Engineer: Which surface of the target, the gammaproteobacterial regulatory protein RecX, does this 85-residue minibinder cover?

The target sequence is MTEVKRYSPEAKARASALGSLAMREHSAVELRQKLINKKHDAEIVEKLIIELIEENLLSDERFAESYWRVRSSKGYGATRINKELQMKGVPDRLIQTTKLVANVDFFALIESVYEKKYKSMPIQDYKERAKRQAFLYRRGFDTDLIKTVIN

The starting binder is MPEELIKEAEELAKSKDPEIIAAGLAVLMFALYMQSGKITKEEIVKIFEEFLRERFKENGKDDEELIKKYVKEFKEFLEEYEKEQ

Predicted complex (target, then binder):
Amino acid sequence: MTEVKRYSPEAKARASALGSLAMREHSAVELRQKLINKKHDAEIVEKLIIELIEENLLSDERFAESYWRVRSSKGYGATRINKELQMKGVPDRLIQTTKLVANVDFFALIESVYEKKYKSMPIQDYKERAKRQAFLYRRGFDTDLIKTVIN
Amino acid sequence: MPEELIKEAEELAKSKDPEIIAAGLAVLMFALYMQSGKITKEEIVKIFEEFLRERFKENGKDDEELIKKYVKEFKEFLEEYEKEQ
């Protein structure tokens, strides 16, 4: 037999948050937004986020370190990953420190991304060169790295 | 997955609230799915449904529409995980 007071809105919000965290790390901003989008009460969500951080179940640092590794493995460069982490509310100092800890070889990454996309096909004209540069730039590789694969 | 998440999910699965039961079972089945490496997505979804039906039966909540809802949500959870890999 269930009673209304035993199904508190706090317990429902926490159950939802644990499902998200079981799947992967989240930033505090990302998890907050997910819970609000699922219509949990804003004051309950704020209190819950604080509790999850205190319990070390929620961590911007772990989220960002994982994010560097996961997004780079999908072929995204540092400029794009940095911007994405900013949008997810990770403080800039954590973005920088977690980049160092994750220690992604973006030089090797851009070579792999370029080879997979273009194989050994030569650049035949200025328009093709510009198109390839734009692609790598959109992926988040900086100009210096792009020069290592496109002369 | 942290041991504390698994232990809390076990407590959630003992709830009387259908939503909380489903959330707890989803975490436990996901942990099993990840740990095994041999269980297919179709198999773990079936196991989830069987446990959900058993828990609902124990609580007198034989609600087919609600079971279908949570099974669908668990499938979507697994698809989200695969997409983010």

Analyst: Mainly a helical face running from A11 to M23 of RecX, with R24, K34, E55, L57 and K74 around it. All structures and binding outcomes here are computed predictions, not measurements. Each candidate is compared with the parent, the best design so far.

Engineer: Binder F77 rests on target G19 and M23, while binder E80 touches M23 and forms a salt bridge with K34. Does F77I/E80D strengthen the binder's hold?

Analyst: No, predicted binding gets far weaker, and the binder cannot be placed reliably. Losing the ring and shortening the acid may both undermine the packing around target M23, but their effects are not separated.

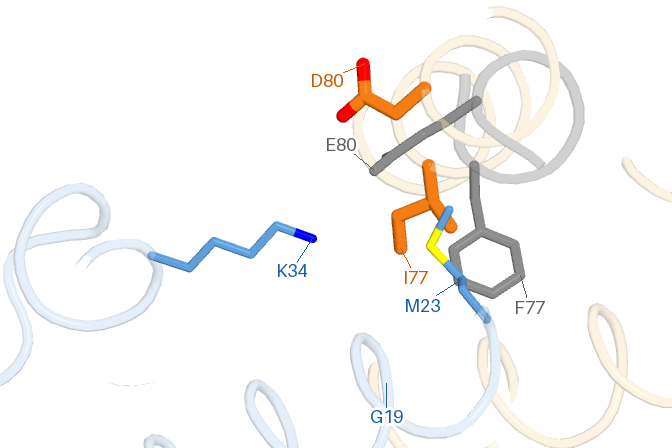
F77I/E80D near target G19, M23 and K34, with old side chains gray, new ones orange and target residues blue. In every panel, a dashed line is a polar contact in that particular model; the discussion ignores those that don't recur across predictions.

Engineer: Binder E4 only grazes target L57. True or false: E4Q would boost affinity.

Analyst: True, predicted affinity goes up, and this becomes the parent. Q4 settles against L57. A neutral amide probably sits more comfortably than an acid beside that leucine and the negative target E55.

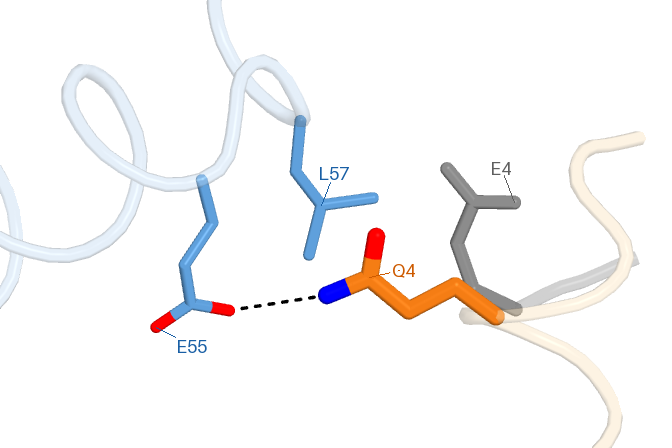
E4Q beside target E55 and L57.

Engineer: In this parent, binder L5 touches target L18 and A22. Is L5I worth pursuing?

Analyst: Yes, it is predicted to bind better and is carried forward. I5 meets target L21, A22 and L57, and binder P2 now reaches L57 too. Branching closer to the backbone seems to suit this hydrophobic patch.

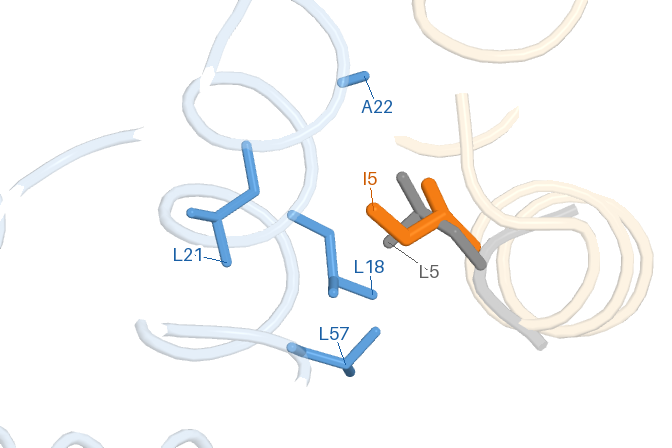
L5I with target L18, L21, A22 and L57.

Engineer: Binder V27 touches target A22, and binder F77 lies on G19 and M23. Is binding better after V27I/F77Y, or not?

Analyst: Better, by prediction, and both mutations are kept. I27 spans target L18, G19 and A22, although binder F30 loses A22. Y77 retains the ring's contacts and adds a hydrogen bond to the G19 backbone. Either fuller packing or that bond could explain the gain.

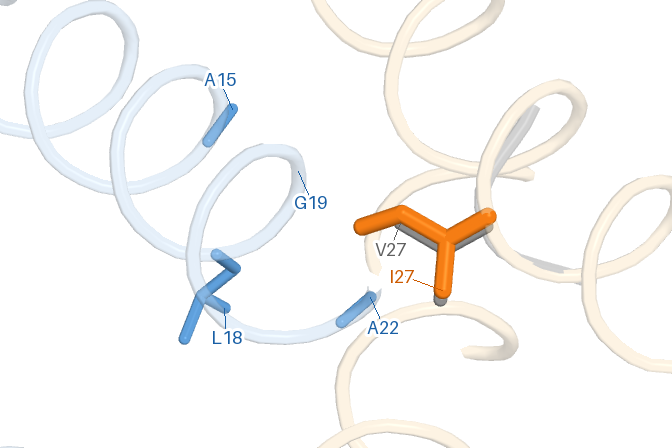
V27I with target A15, L18, G19 and A22.

Engineer: Binder I27 now covers target L18, G19 and A22. Does I27A tighten the hold?

Analyst: No, modelled binding gets far weaker, with no dependable bound arrangement. Glycine and alanine leave this part of the target helix low, and a lone methyl group probably cannot reach in to fill the space.

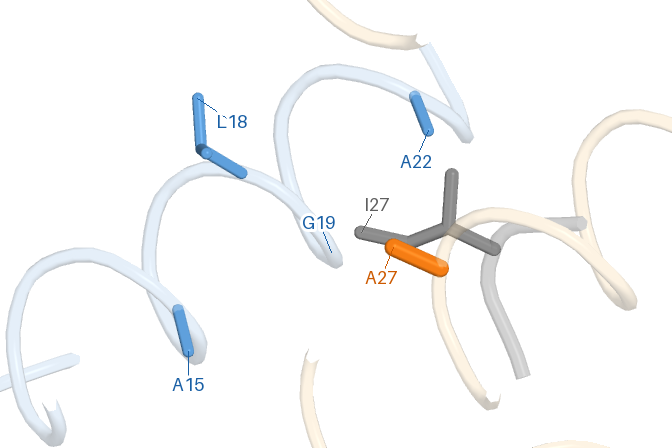
I27A with target A15, L18, G19 and A22.

Engineer: Binder A13 has no lasting contact with RecX, while Y77 lies on target G19 and M23 and bonds to the G19 backbone. True or false: A13S/Y77F would raise affinity.

Analyst: False; predicted affinity stays level, so the parent stands. S13 does not engage the target either, and F77 keeps the packing without the hydrogen bond. The hydroxyl looks dispensable, unless the mutations offset each other.

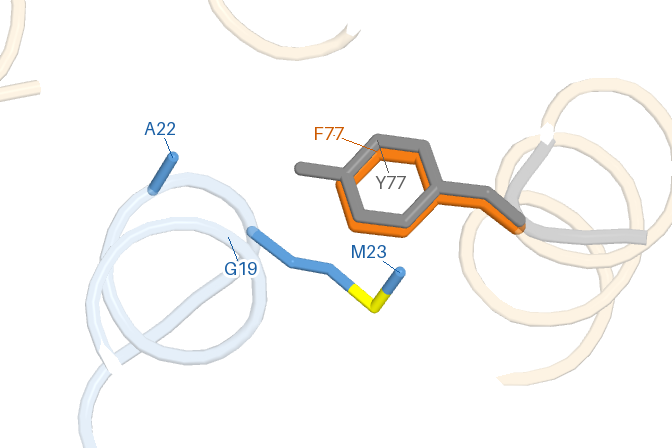
Y77F with target G19, A22 and M23.

Engineer: Binder I20 sits against target A11 and K12. Is the I20R candidate worth pursuing?

Analyst: No, it is predicted to bind far worse. R20 instead touches target K5 and hydrogen-bonds to its backbone. Binder D17 loses its salt bridge to K12, binder E8 its packing on R14, and binder I27 its contact with A22. A long cation probably fits poorly beside target K12 and disturbs the wider interface.

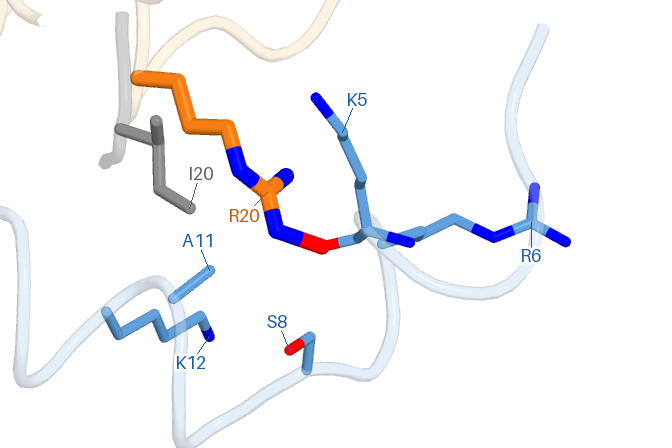
I20R with target K5, A11 and K12.

Engineer: Binder I20 still touches target A11 and K12, and binder E50 makes no consistent contact. Is binding better after I20L/E50K, or not?

Analyst: Better, yes, in the prediction, and both enter the parent. L20 keeps the same partners, while K50 stays out of the interface. Binder F30 regains target A22, and binder E8 loses packing on R14 but retains their salt bridge. Leucine may fit more comfortably, though the contacts do not establish which mutation helps.

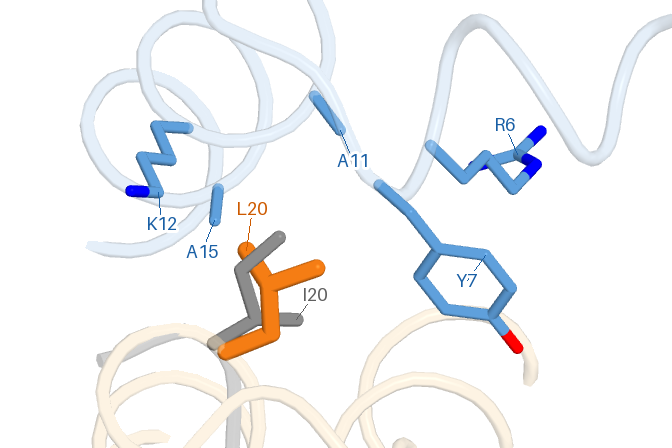
I20L with target Y7, A11, K12 and A15.

Engineer: Binder I27 meets target L18, G19 and A22, and binder F30 meets A22 and M23. Does I27W/F30W strengthen binding?

Analyst: No, it is expected to be far weaker, and no trustworthy complex emerges. The tryptophans probably crowd the target helix, although either one alone might be responsible.

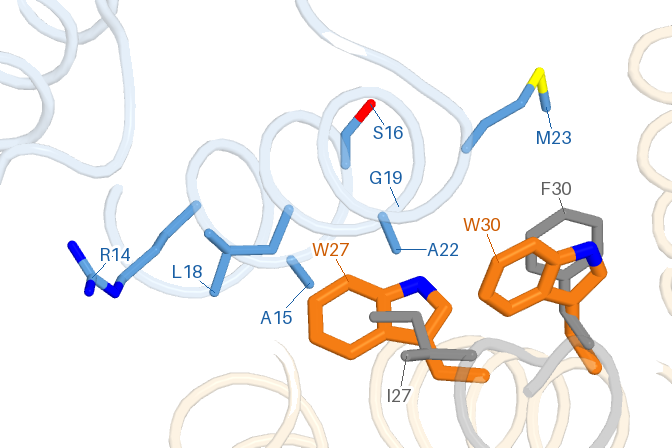
I27W/F30W with target A15, L18, G19, A22 and M23.

Engineer: Binder E8 forms a salt bridge with target R14 and touches L18, but lies near the like-charged E55. True or false: E8P would boost affinity.

Analyst: False; computed affinity goes down. P8 keeps only L18. Binder P2 and I5 lose target L57, and binder Q4 loses a hydrogen bond it makes to E55 in the parent. Removing the charge pair probably hurts, and proline may also distort the first helix.

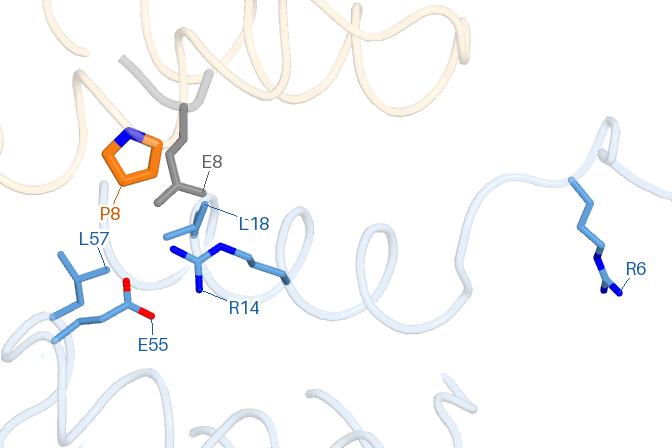
E8P with target R14, L18, E55 and L57.

Engineer: Binder Y77 covers target G19 and M23, hydrogen-bonding to the G19 backbone. Is Y77F alone worth pursuing?

Analyst: Not for binding, which is predicted to be about unchanged, so tyrosine stays. F77 preserves the packing and gives up the bond. The ring therefore seems to do the work, which suggests that V27I supplied the earlier gain from V27I/F77Y.

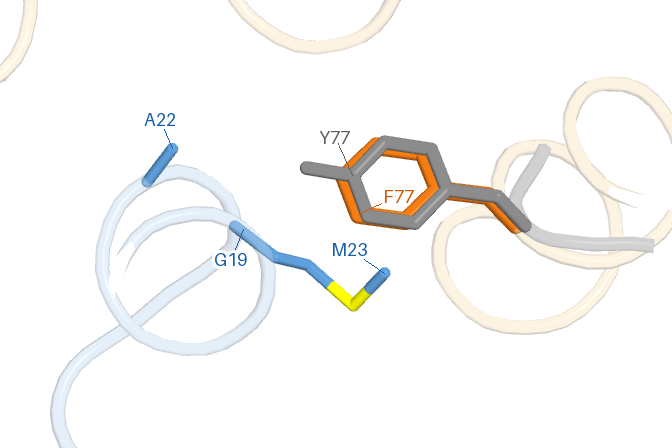
Y77F beside target G19, A22 and M23.

Engineer: Binder L25, in the second helix, has no regular partner on RecX. Is binding better after L25F, or not?

Analyst: Not better; the prediction is roughly unchanged, and leucine is retained. F25 finds no partner either, so the added bulk probably lies away from the interface.

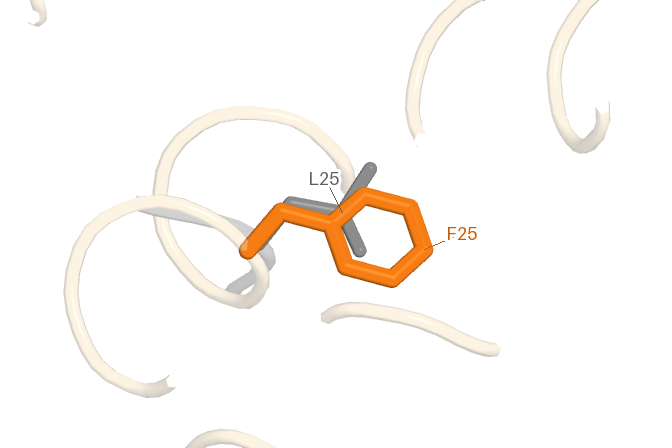
L25F, with no target residue close enough to be drawn.

Engineer: Binder P2 touches target L57, while binder E8 pairs with R14 and touches L18. Does P2L/E8D strengthen the hold?

Analyst: No, predicted binding gets weaker. L2 moves to target A22, and binder M1 trades A22 for L57. Binder Q4 loses its bond to E55, and binder I5 loses L57. D8 keeps the salt bridge and the L18 contact, still near E55. The rearranged N-terminal end may be the cost, but either mutation could cause that.

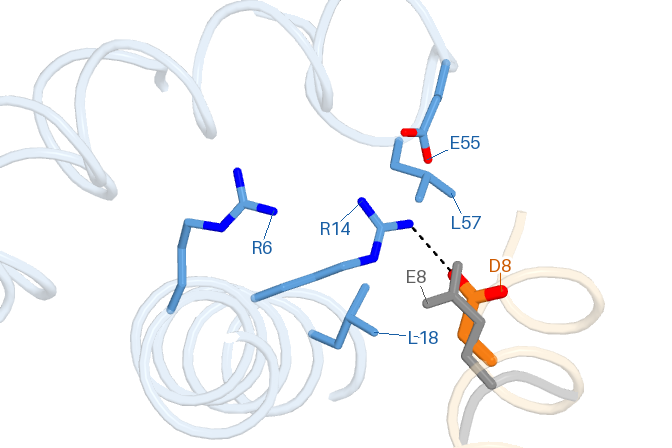
E8D with target R14, L18, E55 and L57.

Engineer: Binder E19 lies against target K12 and forms a salt bridge with it. True or false: E19K would raise affinity.

Analyst: False; modelled affinity falls. K19 still touches K12, but the salt bridge is gone. Replacing an attraction with neighbouring positive charges is the likely reason.

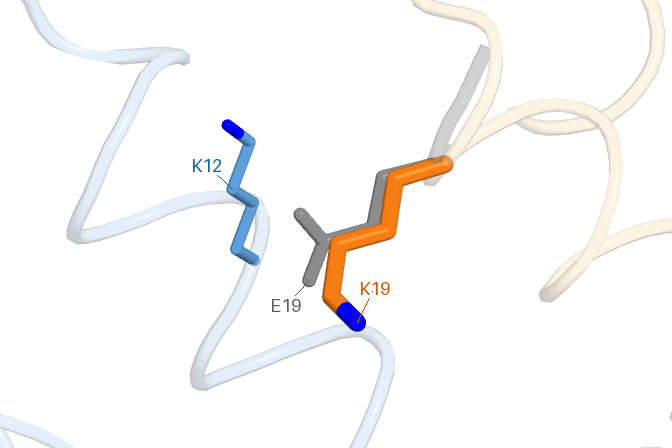
E19K beside target K12.

Engineer: Binder I27 spans target L18, G19 and A22, and binder Y77 contacts G19 and M23. Is I27L/Y77F worth pursuing?

Analyst: No, it is predicted to bind worse. L27 reaches only L18, F77 packs without the hydrogen bond, and binder Q85 loses a backbone hydrogen bond to target K74. Since Y77F alone is about neutral, I27L is the likelier cause. Leucine matches isoleucine in size, but its branching apparently covers G19 and A22 less well.

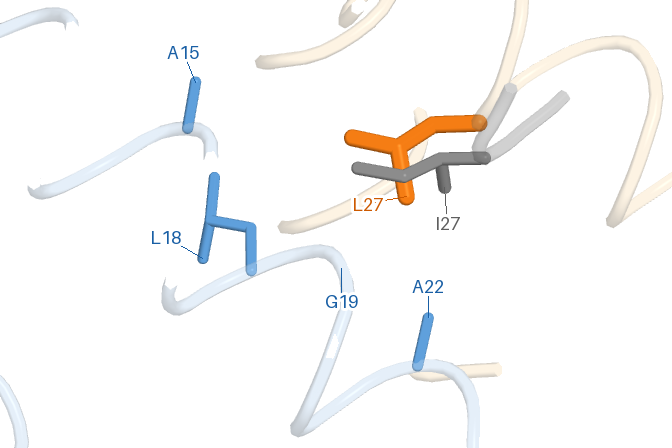
I27L with target A15, L18, G19 and A22.

Engineer: The parent keeps Y77 over target G19 and M23. Is binding better after Y77I, or not?

Analyst: It is worse in the prediction. I77 holds M23 but loses G19 entirely, and binder E80 loses its salt bridge to target K34. A flat ring probably reaches the backbone exposed at glycine as a shorter, branched side chain cannot. That may also explain part of the F77I/E80D result.

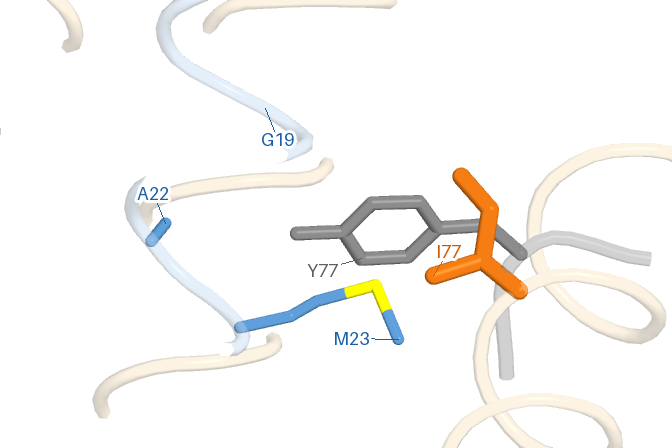
Y77I with target G19, A22 and M23.

Engineer: Binder S15 sits in a loop without a persistent target contact. Does S15N strengthen binding?

Analyst: No, predicted binding stays roughly where it was, and serine remains. N15 makes no stable contact either, so its amide seems to have nothing to add.

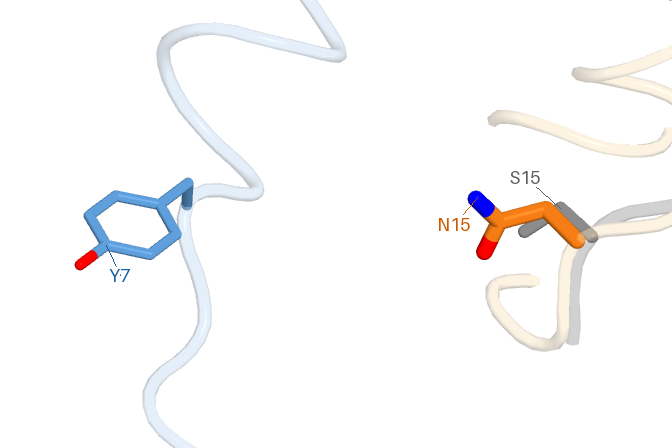
S15N with target Y7.

Engineer: Binder E8 pairs with target R14 and rests on L18, close to the negative E55. True or false: E8I would boost affinity.

Analyst: False; expected affinity goes down. I8 retains L18 but loses the salt bridge, while binder P2 loses L57 and binder Q4 its bond to E55. Isoleucine fits a helix more readily than proline, yet both fare worse, suggesting that pairing with R14 outweighs any repulsion from E55.

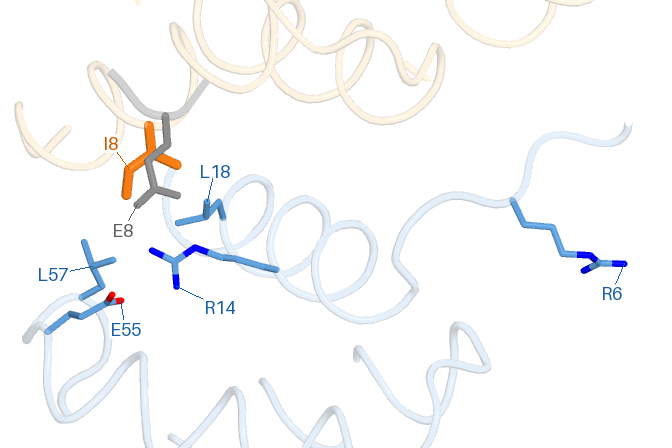
E8I with target R14, L18, E55 and L57.

Engineer: Which candidate comes out best overall?

Analyst: The one carrying E4Q/L5I/I20L/V27I/E50K/F77Y. It is predicted to bind far better than the start, and its interface is modelled with confidence.

Its sequence is MPEQIIKEAEELAKSKDPELIAAGLAILMFALYMQSGKITKEEIVKIFEKFLRERFKENGKDDEELIKKYVKEFKEYLEEYEKEQ

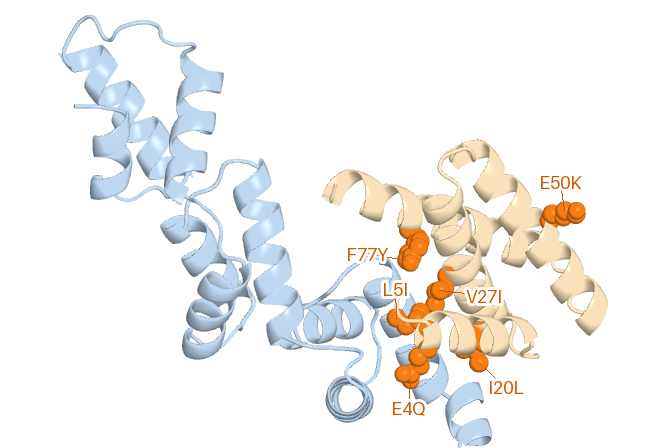
The whole final complex, with the target pale blue, the binder pale orange and side chains that differ from the start as orange spheres.

Engineer: What does this target want from a binder, then?

Analyst: The predictions favor closely fitted hydrophobic side chains along the RecX helix. That means isoleucine at binder position 27 over target L18, G19 and A22, and tyrosine or phenylalanine at 77 over G19 and M23, with binder F30 and Y81 alongside. They also favor an aliphatic residue at binder position 20 against target A11 and K12, isoleucine at 5 against L21, A22 and L57, and neutral glutamine at 4 beside E55 and L57.

Around that core, they favor acids facing the target's basic residues, particularly binder E8 with R14 and binder E19 with K12. Binder D17, E80 and E84 pair with target K12, K34 and R24, respectively, though none is varied alone.

They argue against alanine or leucine at binder position 27, tryptophans together at 27 and 30, isoleucine at 77, positive charge at 19 or 20, and removing the acid at 8. The mutations at 13, 15 and 25, which do not engage RecX, bring no predicted gain.